# Designing a minibinder for a DUF5659 protein

The target is a DUF5659 domain-containing protein from Fictibacillus.

Target sequence: MTASQEYFEEKAKIDLLLNQGYTITKVTENLDGATVVFEAANQRNQEVLLIETADARKYFSSIMVSLQKNLTLAE

Starting binder: SHELDWDPVLKEQNDPEFRAQSGTLFGYMRELDNATSVKEAKARIQGILDSIDAMNLSPEEKEAMKVIIRSHGRATLEILAAEEAAQ

Predicted complex (target, then binder):
């Protein structure tokens, strides 16, 4: 799988969860990438994605700006 | 802790302050995206962080903006470093 294919697959996973109505509730950056927690509106379903490619992390940081009003540092 | 607690409250609100702050961050992201070397990107990241520190904002607001810029910047540096290693 090429690097561009990895990016598109990671972007597609993010887009799918957002299109299904999941909201982002937590973002943690570490040596392996960005771990993002998505929660369904009913709060009974949770999905966790590890976003590894640098291009997908750039895409995601733009999403953080465009989709969310409140940015807080969390425990 | 450098974790973001992403709270999607009031996404539909037409808040001029939110739009202005978002526009500023997108501008900084464009500056980083236009960098063509690791050296240039590092200089731009530092300049952007210094600009945020100079804003008339609370320390919490400054840190929230800087977290986003550092995240975007880290990814930008990674891409450019890989490109330079391939030359």
């Amino acid at each position: 799988m090429t690097a561009s294919q990895e990016y598109f697959e990671e972007k597609a996973k993010i887009d799918l969860l957002l299109n299904q109505g999941y909201t982002i509730t937590k973002v943690t950056e570490n040596l392996d990438g960005a771990t993002v927690v998505f929660e369904a509106a009913n709060q009974r379903n949770q999905e966790v994605l590890l976003i590894e490619t640098a291009d997908a992390r750039k895409y995601f940081s733009s999403i953080m700006v465009s989709l969310q009003k409140n940015l807080t540092l969390a425990e | 802790s450098h974790e973001l607690d992403w709270d999607p409250v009031l996404k539909e609100q037409n808040d001029p302050e939110f739009r202005a702050q978002s526009g500023t961050l997108f501008g900084y992201m464009r500056e980083l995206d236009n960098a063509t070397s690791v050296k240039e990107a590092k200089a731009r990241i530092q300049g952007i962080l210094d600009s945020i520190d100079a804003m008339n904002l609370s320390p919490e607001e400054k840190e929230a903006m800087k977290v986003i810029i550092r995240s975007h910047g880290r990814a930008t540096l990674e891409i450019l470093a890989a490109e330079e290693a391939a030359q």

All structures and binding effects here are computed estimates, which only experiments could confirm.

## The first two helices

Does P8->R, in binder helix 1, undermine the starting design? No, predicted binding keeps pace. Neither side chain holds a target contact, though the pose shifts. The start remains the incumbent, the best design so far and the basis of the next variant.

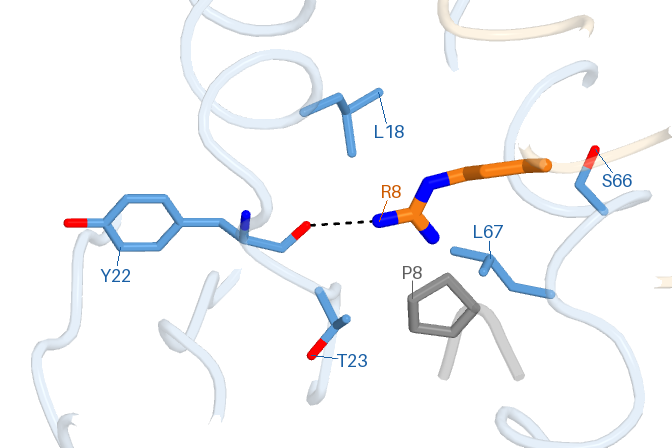
P8->R near target S66 and L67, with the old binder overlaid on the new pose (old side chain gray, new orange, target blue). The close-ups each come from a single predicted structure, whose polar contacts are dashed; the text counts only contacts that most of the models share.

Does the helix 1 variant W6->M bind less or more avidly? Far more avidly, by prediction, and it becomes the incumbent. Tryptophan lay against target M64 and Q68; methionine meets V27 and M64, and its backbone hydrogen-bonds to V27's. In the shifted pose, binder L4 pairs likewise with target E29. This strand pairing plausibly outweighs binder R74's lost salt bridge to E29.

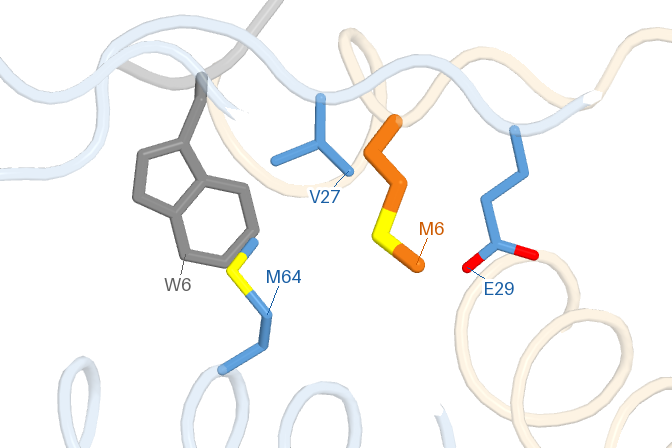
W6->M beside target V27, E29 and M64, with the old binder superimposed.

Do Q13->D in helix 1 and F26->Y in helix 2 improve binding? No, predicted binding worsens. Position 13 stops grazing target Q68, and the more polar tyrosine keeps target V65 but loses S66. Binder L4's strand pairing also goes. Either substitution could be responsible.

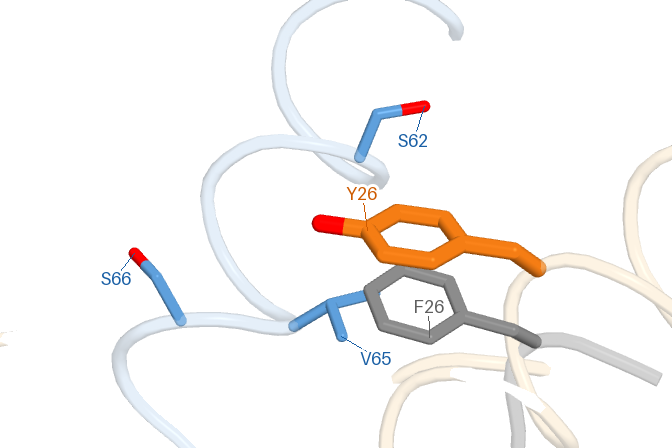
F26->Y beside target S62, V65 and S66.

## Around the target's strand and helical face

Should D5->R in the opening loop and T76->N in helix 4 enter affinity maturation? No, they are predicted to weaken binding. Position 5 loses faint contact with target K26 and V27, while asparagine hydrogen-bonds to target K58, which threonine only brushed. Lost packing at binder L4, V9 and L10 may outweigh that bond.

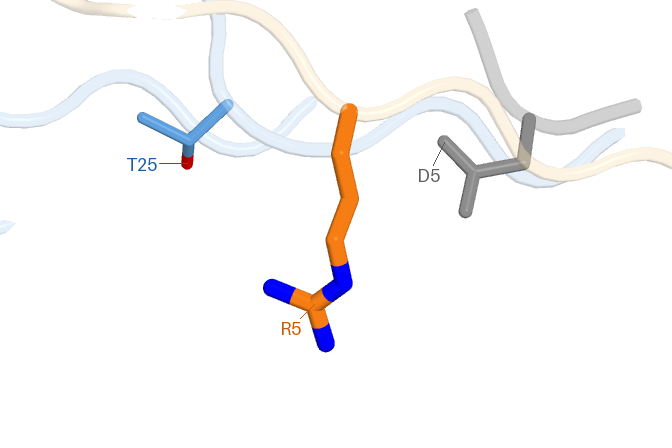
D5->R near target T25, with the old binder superimposed.

Does H72->Y in helix 4 undermine the incumbent? No, predicted binding is about level, and the incumbent stays. Both rings rest against target K58. Histidine's hydrogen bond to target S61 disappears, but binder S71 supplies one, perhaps compensating.

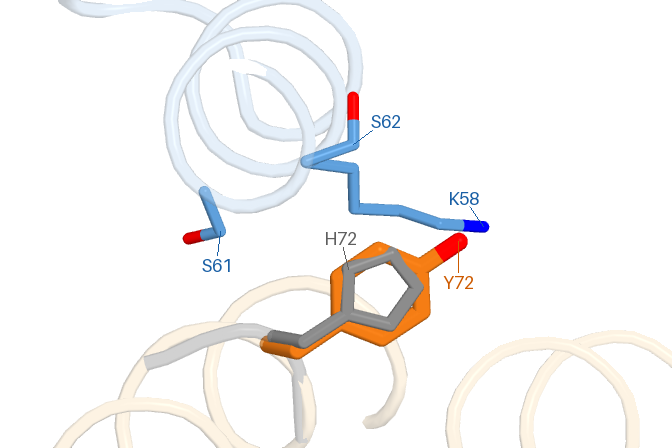
H72->Y beside target K58, S61 and S62.

With L10->K in helix 1 and F18->D in helix 2, is binding less or more avid? Far less, in the prediction. Leucine nestled against target T25, K26 and M64, whereas lysine finds no lasting partner. Aspartate trades phenylalanine's packing against target Q68 for a brush with K69. Charging these hydrophobic positions may dislodge the binder, whose strand pairing also goes.

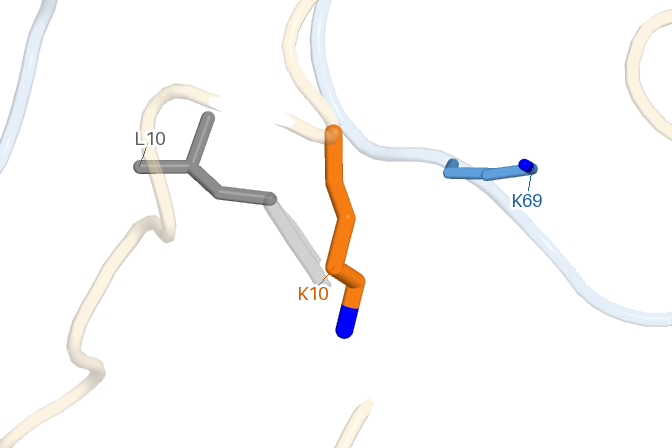
L10->K near target K69, with the old binder superimposed.

Do R74->Q and A75->Q in helix 4 improve binding? No, the prediction is far worse. Arginine only skimmed target E29 and N30, while alanine sat against target A54 and K58. Glutamine may not fit alanine's space, but the variant has no reliable pose to inspect.

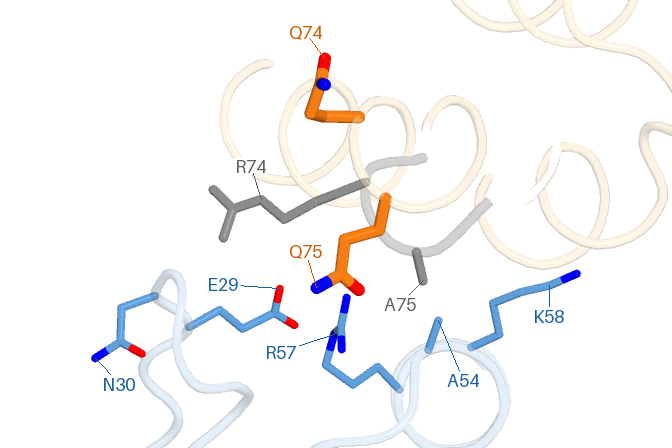
R74->Q and A75->Q, placed on the earlier pose, near target E29, N30, A54 and K58.

Should G47->A in helix 3 go forward? It is optional: predicted binding seems unaffected, and glycine stays. Alanine generally favors helices, but neither residue steadily contacts the target.

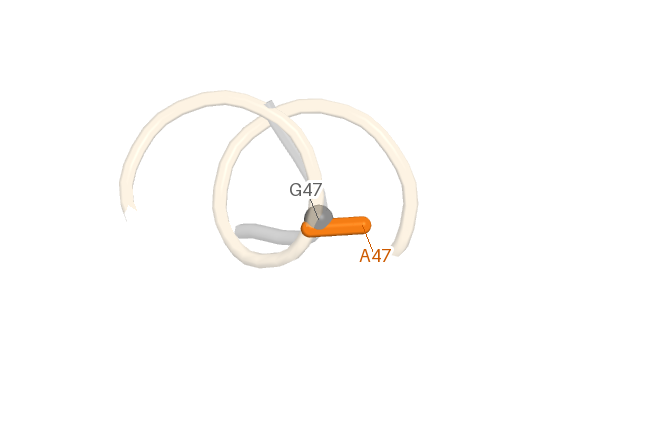
G47->A, with no target residue near enough to draw.

Do D33->E in helix 2 and I79->F in helix 4 undermine the incumbent? Yes, predicted binding falls sharply. Aspartate's salt bridge to target K58 fades to a glancing contact. Isoleucine fitted against target A54 and D55; phenylalanine scarcely reaches A54, which binder E78 also loses. Both replacements are larger, so size may matter even when charge or hydrophobicity is preserved.

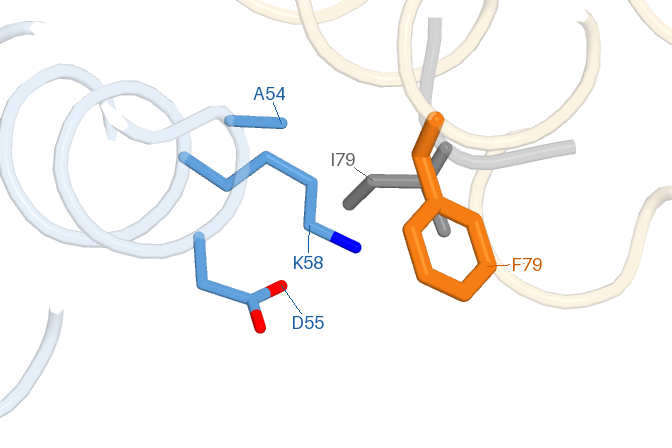
I79->F beside target A54, D55 and K58.

Is binding less or more avid with D7->K in helix 1 and A75->L in helix 4? Far less, as computed. No dependable pose emerges. Aspartate formed a salt bridge with target K26, which lysine could repel. Leucine, like glutamine earlier, may crowd target A54 and K58, though neither variant isolates position 75.

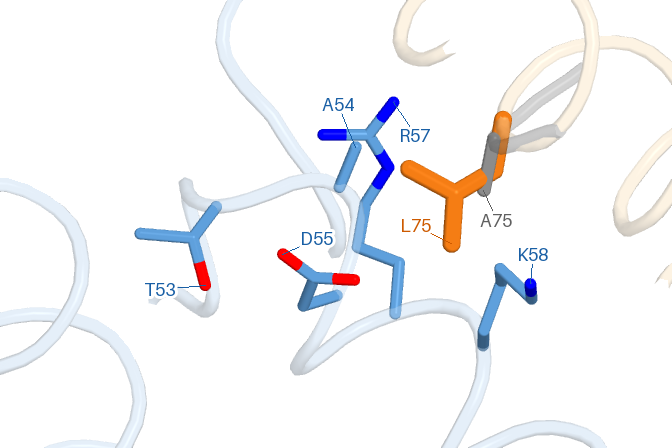
A75->L, placed on the earlier pose, near target A54, R57 and K58.

Does L25->Y in helix 2 improve binding? No, predicted binding is much worse. Both residues lean on target V65, but the pose shifts and binder L4 and M6 lose their strand pairing. The bulkier ring may push the binder out of alignment.

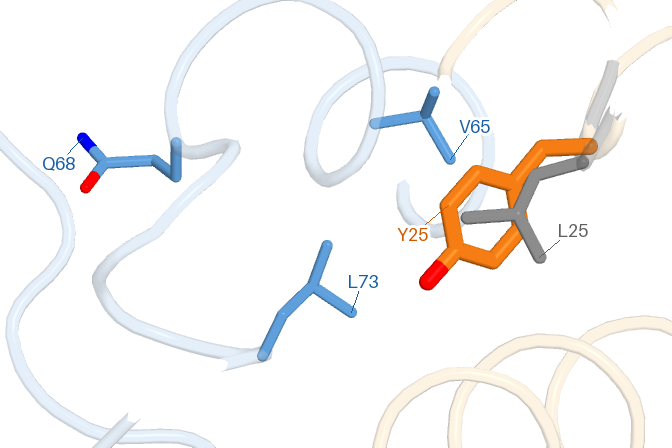
L25->Y beside target V65, Q68 and L73.

Should R19->Q in helix 2 and E78->R in helix 4 enter affinity maturation? No, they are predicted to damage binding severely. Binder R19 lay against target L71, while E78 met target A54 and formed a salt bridge with R57. Facing R57 with another positive charge could be costly, but the variant yields no trustworthy pose, and R19->Q may contribute.

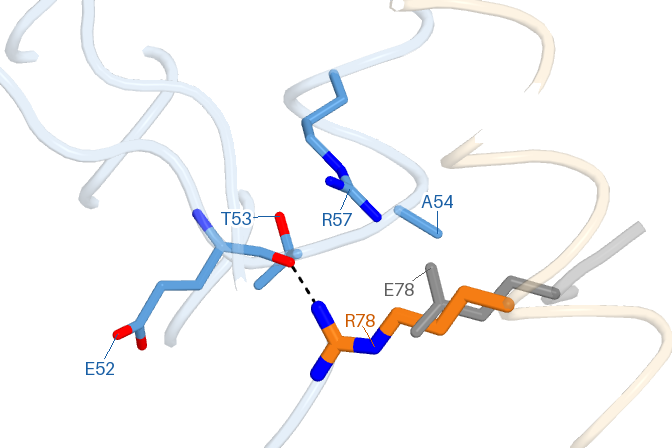
E78->R near target A54 and R57.

## The opening loop and neighboring helices

Does E3->R in the opening loop undermine the incumbent? Yes, greatly, according to the prediction. Glutamate touched target T28; arginine has no stable contact, and binder L4 and M6 lose their strand pairing. The reversed charge may disfavor this alignment, despite new hydrophobic contacts elsewhere.

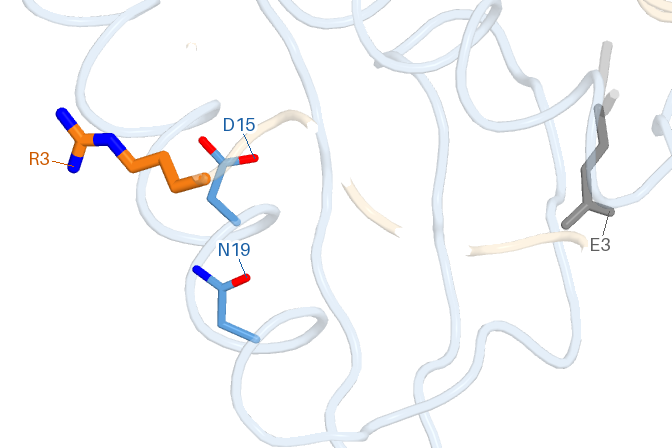
E3->R near target D15 and N19, with the old binder superimposed.

Do V9->T in helix 1 and F18->R in helix 2 make binding less or more avid? Less avid, as modelled. Threonine loses valine's contact with target M64, and arginine only grazes target Q68, where phenylalanine rested. The strand pairing slips, with binder H2 now meeting target E29 and binder L4 meeting target V27. Hydrophobic side chains may help hold the register.

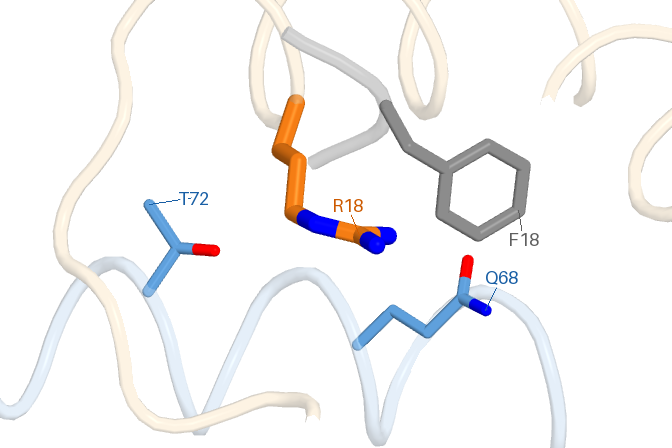
F18->R beside target Q68 and T72.

Does L25->F in helix 2 improve binding? No, predicted binding worsens. Contact with target V65 persists, but binder S22 loses target K69. Since tyrosine also fared poorly, this position appears to suit leucine better than an aromatic ring.

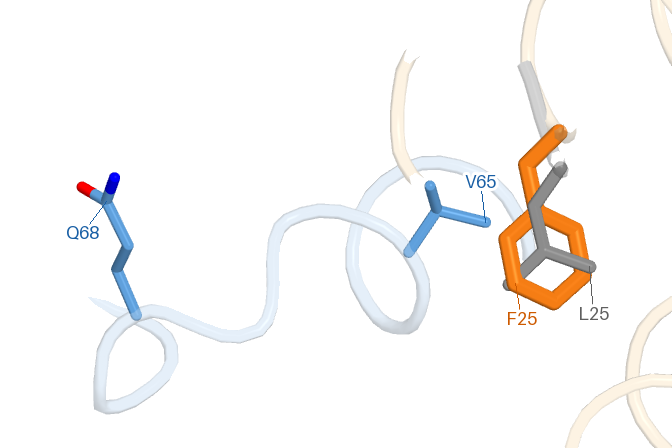
L25->F beside target V65 and Q68.

Should M6->W and E12->S, both in helix 1, go forward? Yes, they boost predicted binding, and this variant becomes the incumbent. Tryptophan keeps methionine's packing with target V27 and M64, adds F60 and S61, and hydrogen-bonds to E29, though the backbone bond to V27 goes. Position 12 makes no steady contact before or after. The large ring now sits differently than at the start, and its broader contact may explain the gain.

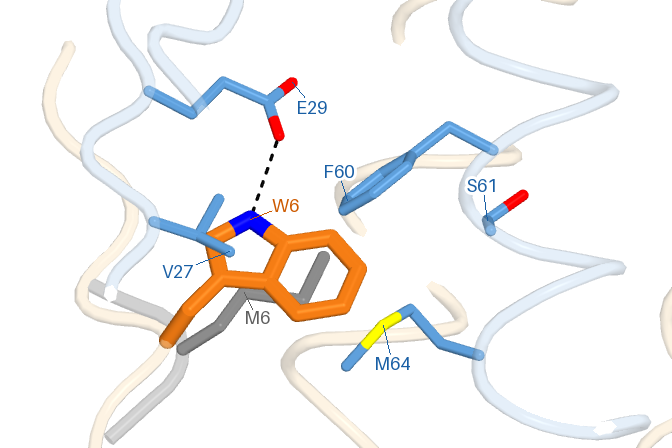
M6->W among target V27, E29, F60, S61 and M64.

Does H2->N in the opening loop undermine the incumbent? No, predicted binding keeps pace, and histidine stays. Either side chain lies against target L31, suggesting that the ring is dispensable.

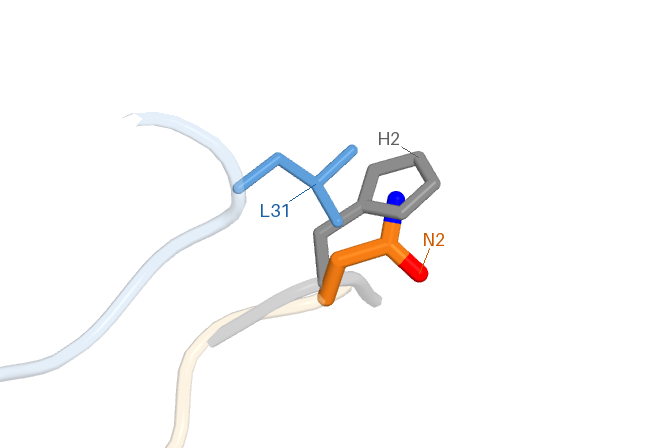
H2->N beside target L31.

## The whole interface

The best design overall is the M6->W, E12->S variant: SHELDWDPVLKSQNDPEFRAQSGTLFGYMRELDNATSVKEAKARIQGILDSIDAMNLSPEEKEAMKVIIRSHGRATLEILAAEEAAQ

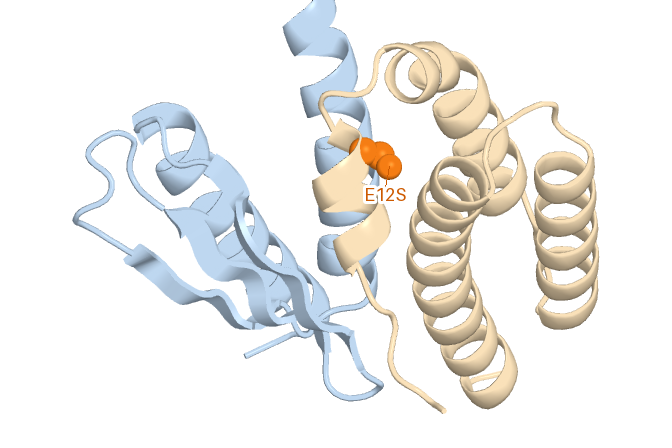
The final complex, with the target pale blue, the binder pale orange and the side chain that differs from the start as orange spheres.

Its predicted binding is far better than the start's, and its interface is modelled with confidence. Yet with tryptophan restored, only E12->S separates the sequences. That comparison credits a position with no steady target contact, so direct contacts cannot explain its effect.

Along the target's strand, the predictions favor backbone pairing between binder L4 and target E29, with a large hydrophobic residue at binder position 6 reaching target V27 and M64. They favor keeping binder E3 and D7 acidic and L10 and F18 hydrophobic.

On the helical face, they favor nonpolar binder L25, F26, M29 and I68 around target V65, and small A75 and branched I79 against target A54. Acidic binder D33 and E78 complement target K58 and R57, while binder position 72 accepts histidine or tyrosine.

The predictions disfavor arginine at binder position 3 and aromatic rings at 25. On the less certain evidence of paired substitutions, they also discourage enlarging 33, 75 or 79, charging 10 or 18, and reversing the charge at 7 or 78.